# Side-chain changes in a minibinder against a bacterial thioesterase

A tryptophan on a helix of the target, a bacterial thioesterase, dominated the modelled binding site. The 82-residue starting minibinder gathered side chains from its first helix around this ring, and both its first and second helices reached neighbouring loops. Every structure and effect described here came from computational prediction, and none was measured.

Target sequence: MAEENRNVHITKVPCRWSDFDRFGHITNPAYIELAQEARQIMAHEEFVERGVEAAPVFVRKIEVDYLRPIMPDTFAVIVETQVVEVGRTSFTTRQEIKDLNGTTCAIVEAVQVVIDLKTARPRAINDAELKILTRVADSAK

Starting binder sequence: SLAIFLDFFAKFHDLDMKFKAAGPKAHEEFEKAADKFQKQFFALAEERENTEDPKEKARIEKKMKELIDNFYAEQLEVLKQQ

In silico complex, binder last:
Amino acid sequence: MAEENRNVHITKVPCRWSDFDRFGHITNPAYIELAQEARQIMAHEEFVERGVEAAPVFVRKIEVDYLRPIMPDTFAVIVETQVVEVGRTSFTTRQEIKDLNGTTCAIVEAVQVVIDLKTARPRAINDAELKILTRVADSAK
Amino acid sequence: SLAIFLDFFAKFHDLDMKFKAAGPKAHEEFEKAADKFQKQFFALAEERENTEDPKEKARIEKKMKELIDNFYAEQLEVLKQQ
């Protein structure tokens, strides 16, 4: 993703020994944590590195589809993140968590609400934020 | 090569349980040691994945197994001092 991207943010997220149980099975919550790390990396790369303060958000909803097991020897995953919807105060990311062979093992969709830190209430996405979010969302239509 | 990772997870969860029983300070120090170890172990795992020569893969696997065995034994000795 050195490519800025067009419409998908791609990053490699290291796994931790505690993401797996004692039998080497990745735990269900680990997928959510891996997806969250990828969203934090995307926010840094797409906002902070472009001189825009990363919007503070909270997650209103997460949906996870568990498609394939992540094998015990997976020391890192590849996470592909795309913004698939942008509303007035919220946006939705769709993330594919892939093993090192490129197989999609889970899909995570997260609805994130932009917060005004002074009031702790939802606020409208501003123009700078919108431009960044729509660049990551700009798929080949 | 899955056997190496299954051994790794079994041993680490065993140590985690034992250090939790020993107390929060001991467990915190184990977590620091575990974090440092996993970085070394995963670097070898990545090296192994990027290596095509079967003899070199086997050498790396041997190092990975030795790292696990040495760390496990070392941490059991640390636990005895708790």

Each trial made one change to the reference, meaning the best design up to that point.

## Trial 1: Phe9Tyr

Phe9, on the binder's first helix, lay against target Trp17, Phe20, Gly24 and Pro72 and was changed to tyrosine. The predicted affinity conferred by Phe9Tyr exceeded that of the starting design, and the variant became the reference. Tyrosine kept those contacts and added a hydrogen bond to the backbone of Pro72. Its hydroxyl probably anchored a ring that already fitted the site.

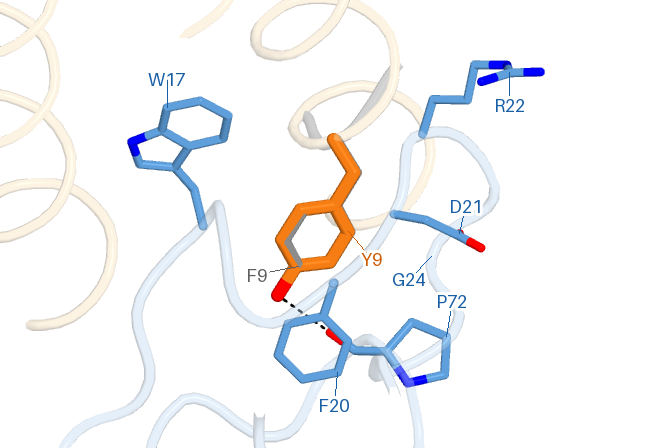
Phe9Tyr is shown with the old side chain in gray, the new one in orange, and target residues including Trp17, Phe20 and Pro72 in blue. The close-ups each come from a single predicted structure, whose polar contacts are dashed; some don't hold up in repeat predictions, and the text doesn't count them.

## Trial 2: Phe5Arg

Arginine replaced binder Phe5, a first-helix residue that rested on target Pro72 and Asp73. For the Phe5Arg variant, the computed affinity declined, and phenylalanine was retained. Arginine touched Asp73 and hydrogen-bonded to the target backbone at Pro72, Asp73 and Thr74, but no longer packed against Pro72. Nearby contacts also shifted. The new polar bonds apparently did not repay the loss of nonpolar contact with the proline ring.

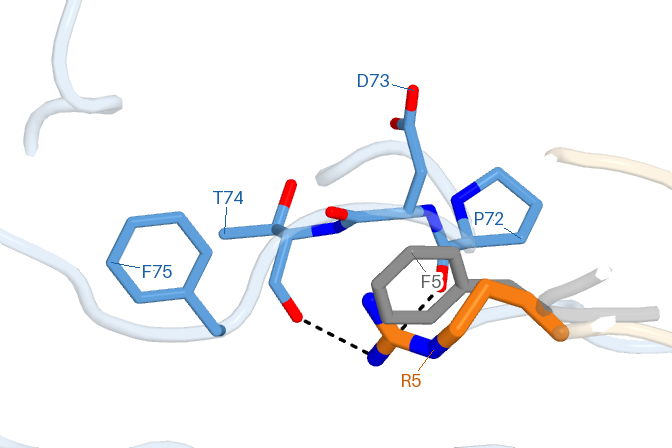
Phe5Arg is shown beside target Pro72, Asp73, Thr74 and Phe75.

## Trial 3: Met17Asp

Binder Met17, on the first helix, had no consistent contact with the target and was changed to aspartate. Given Met17Asp, binding was expected to improve, and the change was carried forward. Aspartate formed a salt bridge with target Arg22, while binder Phe30 and Ala34 came against target Trp17. The gain could have reflected these contacts or simply the removal of methionine, and this trial did not separate the possibilities.

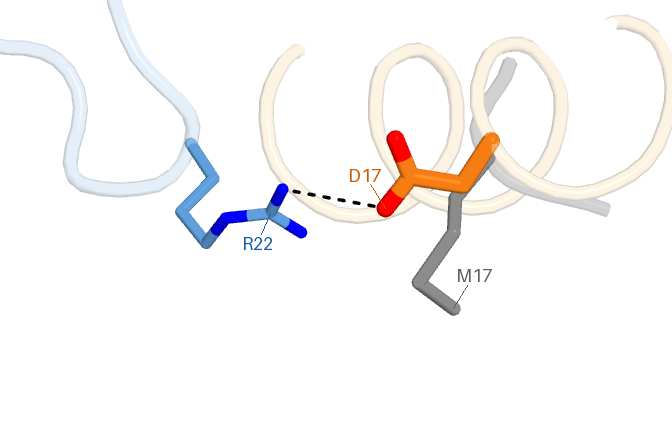
Met17Asp is shown with target Arg22.

## Trial 4: Tyr9Thr

Threonine replaced binder Tyr9, which contacted target Trp17, Phe20, Gly24 and Pro72 and bonded to the Pro72 backbone. Predicted affinity following Tyr9Thr turned out lower, so tyrosine stayed. Threonine only grazed Trp17 and the adjacent target loop, and did not reach Pro72. It was probably too short to fill the space occupied by an aromatic ring.

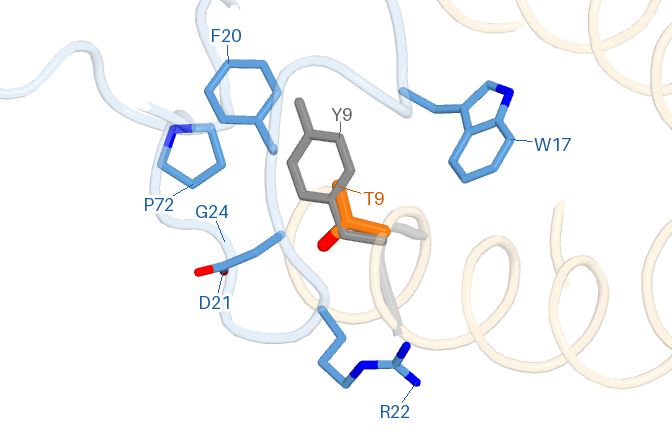
Tyr9Thr is shown among target Trp17, Phe20, Asp21, Arg22, Gly24 and Pro72.

## Trial 5: Phe5Lys

Binder Phe5, lying on target Pro72 and Asp73, was changed to lysine. In this binder, Phe5Lys greatly reduced predicted binding and was not kept. Lysine touched Asp73 and bonded to its backbone but gave up Pro72. Binder Leu2 also lost target Asp73, and binder Phe30 and Ala34 lost target Trp17. As with arginine, uncovering the proline was a likely cost, and the positive charge formed no salt bridge with the nearby aspartate.

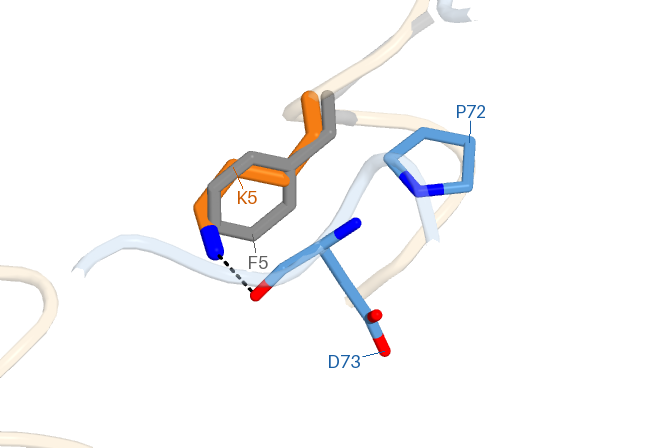
Phe5Lys is shown next to target Pro72 and Asp73.

## Trial 6: Phe42Tyr

Phe42, on the binder's second helix, sat against target Phe75 and was changed to tyrosine. Carrying Phe42Tyr, the binder was predicted to bind about as well as the reference, which stayed in place. Tyrosine preserved the Phe75 contact and also reached target Cys15. The ring common to both residues probably did the useful work.

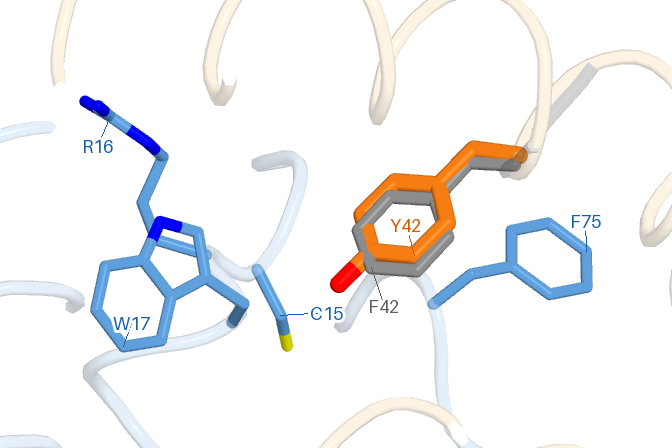
Phe42Tyr is shown with target Cys15, Arg16, Trp17 and Phe75.

## Trial 7: Asp17Pro

Proline replaced binder Asp17, the salt-bridge partner of target Arg22. The modelled affinity conferred by Asp17Pro roughly equalled that of the reference, and aspartate was retained. Proline made no lasting target contact, and binder Phe30 and Ala34 left target Trp17. Neither those contacts nor the salt bridge therefore seemed essential, and the earlier gain may have owed more to removing methionine. The contacts did not explain why proline, which usually disrupts helices, was tolerated.

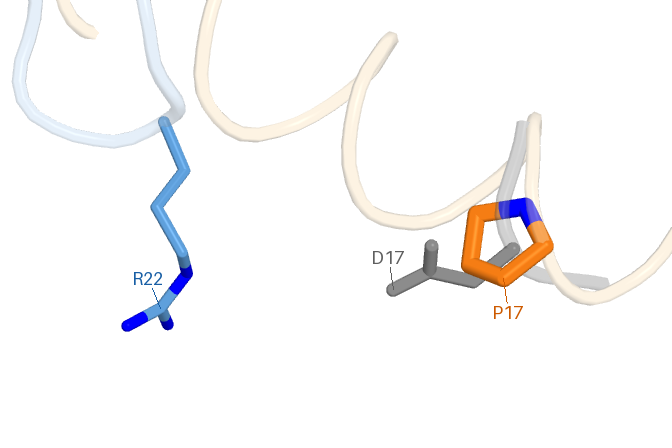
Asp17Pro is shown alongside target Arg22.

## Trial 8: Phe5Glu

Glutamate was placed at binder position 5, where phenylalanine covered target Pro72 and Asp73. For the Phe5Glu variant, predicted affinity held about steady, and the reference kept Phe5. Glutamate maintained both contacts, presumably through its methylene groups, despite sharing the charge of Asp73. Across the variants here, packing against Pro72 appeared to matter more than aromaticity, although a penalty for positive charge would also fit.

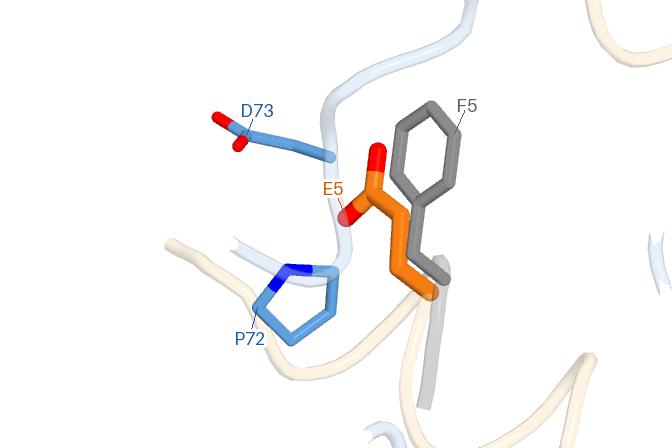
Phe5Glu is shown beside target Pro72 and Asp73.

## Trial 9: Phe30Val

Binder Phe30, on the second helix, touched target Trp17 and was shortened to valine. Given Phe30Val, the model expected diminished binding, and the change was dropped. Valine had no persistent contact with the target. Because the same contact had vanished without penalty in Asp17Pro, its loss was an incomplete explanation. The large ring may also have supported the packing of the binder's own helices.

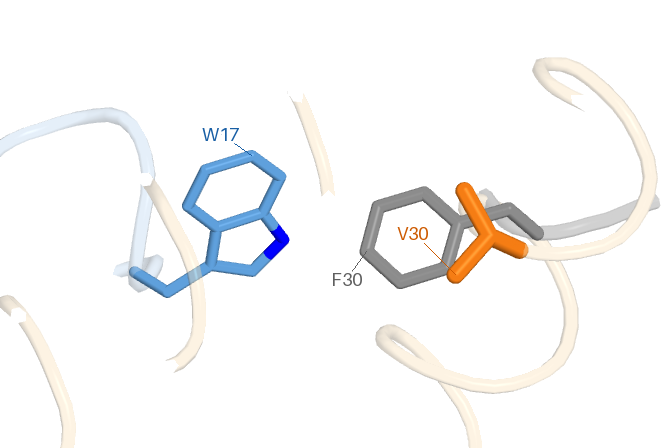
Phe30Val is shown with target Trp17.

## Trial 10: Phe12Trp

Tryptophan replaced binder Phe12, one of the first-helix residues surrounding target Trp17. Computed affinity following Phe12Trp came out lower, leaving the reference as it was. The new ring still met Trp17, but binder Phe30 and Ala34 no longer did. The bulkier indole may have crowded the space around the target tryptophan.

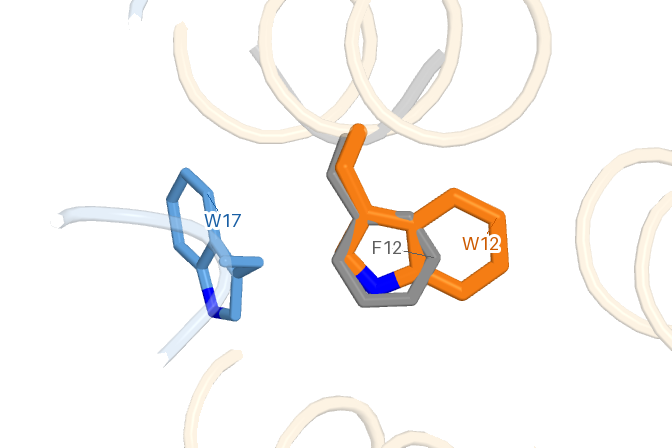
Phe12Trp is shown next to target Trp17.

## Trial 11: Asp16Leu

Binder Asp16, also on the first helix and against target Trp17, was changed to leucine. In this binder, Asp16Leu weakened modelled binding and was set aside. Leucine still touched Trp17, and binder Asp35 gained a hydrogen bond to that residue. However, binder His13 lost its contact with Trp17, and binder Tyr9 lost its bond to the target Pro72 backbone. The branched, wholly nonpolar side chain may have shifted how the helix sat on the target.

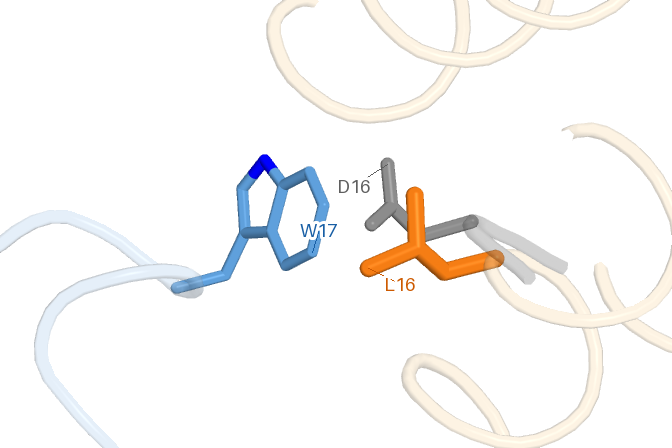
Asp16Leu is shown beside target Trp17.

## Trial 12: Gln38Arg

Arginine replaced Gln38 of the binder's second helix, which lay along target Arg16 and hydrogen-bonded to the backbone of target Trp17. Carrying Gln38Arg, the design was predicted to be a far weaker binder than the reference, so glutamine remained. Arginine still touched Arg16 but bonded instead to the backbone of target Cys15. Among other shifts, binder Tyr9 lost its contact with target Gly24 and its bond to target Pro72. The missing Trp17 bond and a positive charge beside Arg16 were both plausible causes.

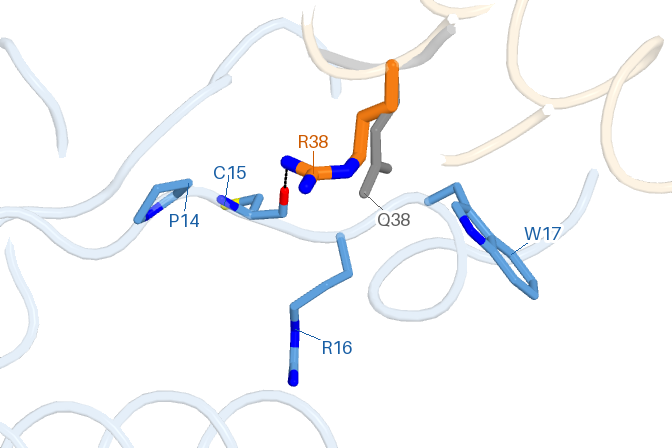
Gln38Arg is shown with target Pro14, Cys15, Arg16 and Trp17.

## Trial 13: Phe12Met

Binder Phe12, in contact with target Trp17, was changed to methionine. The predicted affinity conferred by Phe12Met surpassed that of the reference, and this variant took its place. Methionine kept the Trp17 contact. Binder Gln38 now also packed against Trp17, and binder Phe42 against target Arg16, while binder Phe30 and Ala34 drew away from Trp17. Together with the tryptophan result, this suggested that a slimmer, flexible side chain accommodated the target ring better than a rigid aromatic one.

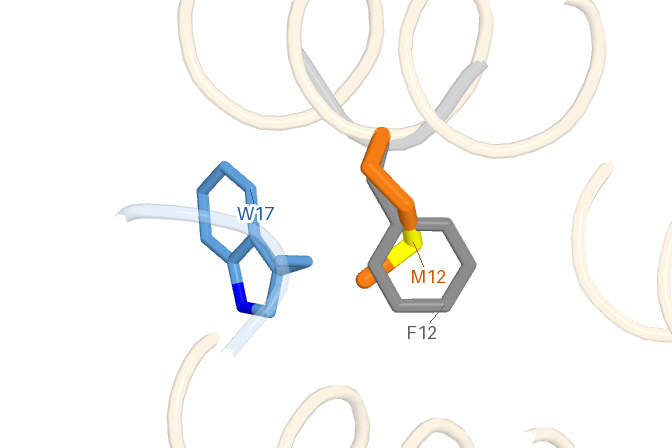
Phe12Met is shown alongside target Trp17.

## Trial 14: Asp16Tyr

Tyrosine replaced binder Asp16, which still bordered target Trp17. For the Asp16Tyr variant, computed affinity stayed about level, and the change was not adopted. Tyrosine touched Trp17 and, unlike leucine in the earlier reference, left the other contacts intact. The position seemed able to accept a larger residue provided that its neighbours were undisturbed.

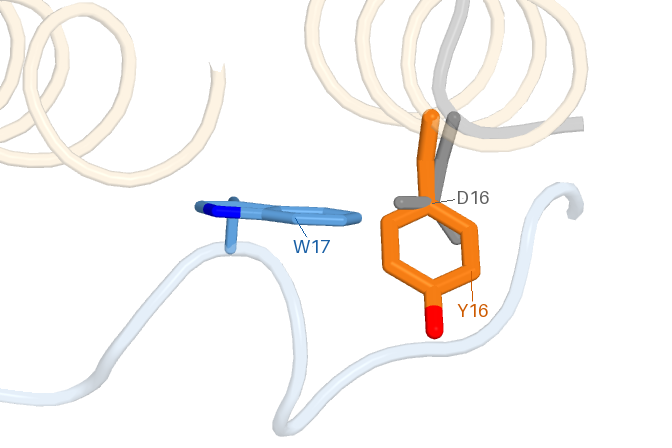
Asp16Tyr is shown with target Trp17.

## Trial 15: Ala10Ser

Binder Ala10, on the first helix, only brushed target Arg22 and was changed to serine. Given Ala10Ser, the model expected essentially unaltered binding, and alanine was kept. Serine made the same glancing contact. This position probably lay too far toward the edge of the interface for an added hydroxyl to matter.

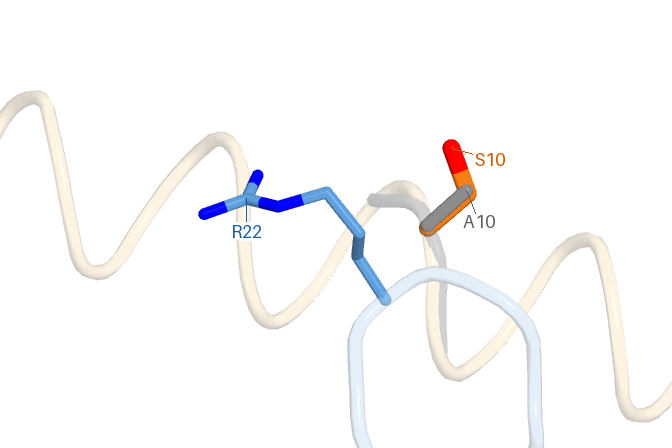
Ala10Ser is shown near target Arg22.

## Trial 16: Leu2Phe

Phenylalanine replaced Leu2, which met target Pro72 and Asp73 at the start of the binder's first helix. Predicted affinity following Leu2Phe was about unchanged, and the reference retained leucine. The ring kept both contacts and extended to target Met71. Leucine apparently already covered the useful part of this loop.

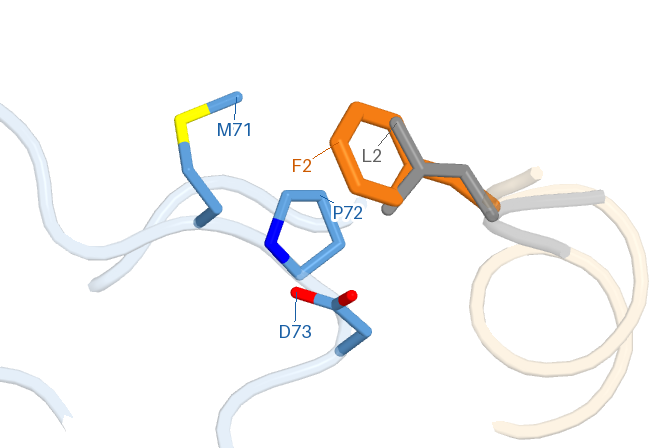
Leu2Phe is shown beside target Met71, Pro72 and Asp73.

## Trial 17: Gln38Ser

Binder Gln38, which touched target Arg16 and Trp17 and bonded to the Trp17 backbone, was changed to serine. In this binder, Gln38Ser did not appreciably alter predicted binding, and glutamine stayed. Serine lost Arg16 but preserved both the packing and the backbone bond with Trp17, and binder Phe30 and Ala34 returned to that residue. Set beside the arginine result, this suggested that the hydrogen bond mattered more than a long side chain.

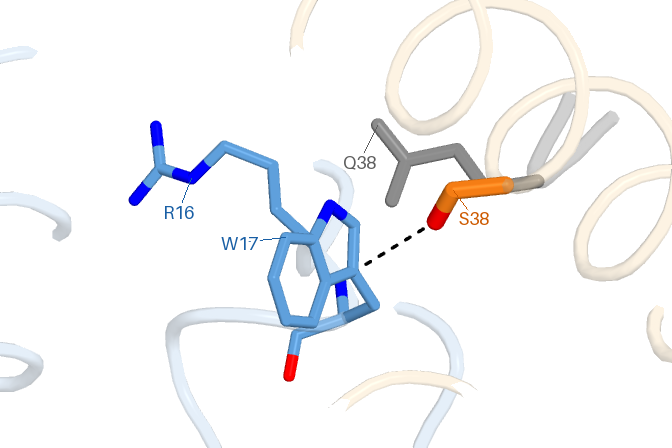
Gln38Ser is shown with target Arg16 and Trp17.

## The design combining Phe9Tyr, Phe12Met and Met17Asp

The best design of the series was the reference established in trial 13, carrying Phe9Tyr, Phe12Met and Met17Asp. Its predicted binding was far better than that of the starting design, and its interface was modelled with confidence.

Final binder sequence: SLAIFLDFYAKMHDLDDKFKAAGPKAHEEFEKAADKFQKQFFALAEERENTEDPKEKARIEKKMKELIDNFYAEQLEVLKQQ

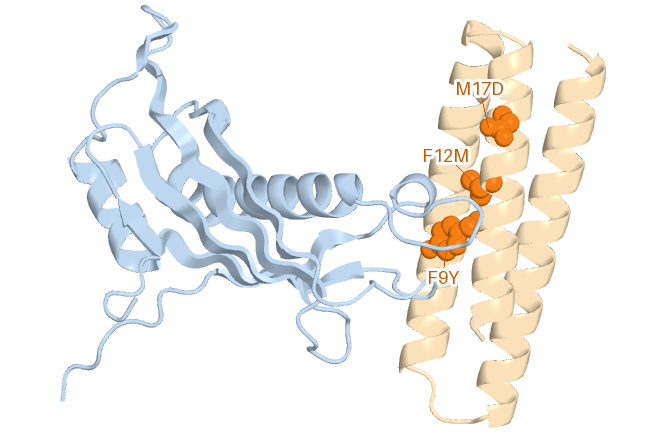
The whole final complex is shown with the target in pale blue, the binder in pale orange, and the side chains changed by Phe9Tyr, Phe12Met and Met17Asp as orange spheres.

## What the predictions favored at this site

The predictions favored a binder that enclosed target Trp17 without crowding it, here through binder Phe8, Tyr9, Met12, His13, Asp16 and Gln38. Binder position 9 did best with tyrosine, whose ring spanned target Trp17 and Pro72 and which bonded to the Pro72 backbone. Position 12 did best with flexible methionine. Position 38 suited a neutral polar residue, glutamine or serine, able to bond to the Trp17 backbone.

Around this centre, the predictions favored a side chain at binder position 5 that stayed against target Pro72, as phenylalanine and glutamate did. Aspartate or proline served at binder position 17, so a salt bridge to target Arg22 appeared optional. The second helix covered target Phe75, with either phenylalanine or tyrosine at position 42, and paired binder Glu46 with target Lys12, although that pair was never varied.

The choices to avoid, according to the predictions, were positive residues at binder positions 5 and 38, small branched residues in place of the rings at 9 and 30, tryptophan at 12 and leucine at 16. Extra contacts at the rim brought no predicted gain, and the fit around target Trp17 and Pro72 appeared to matter most.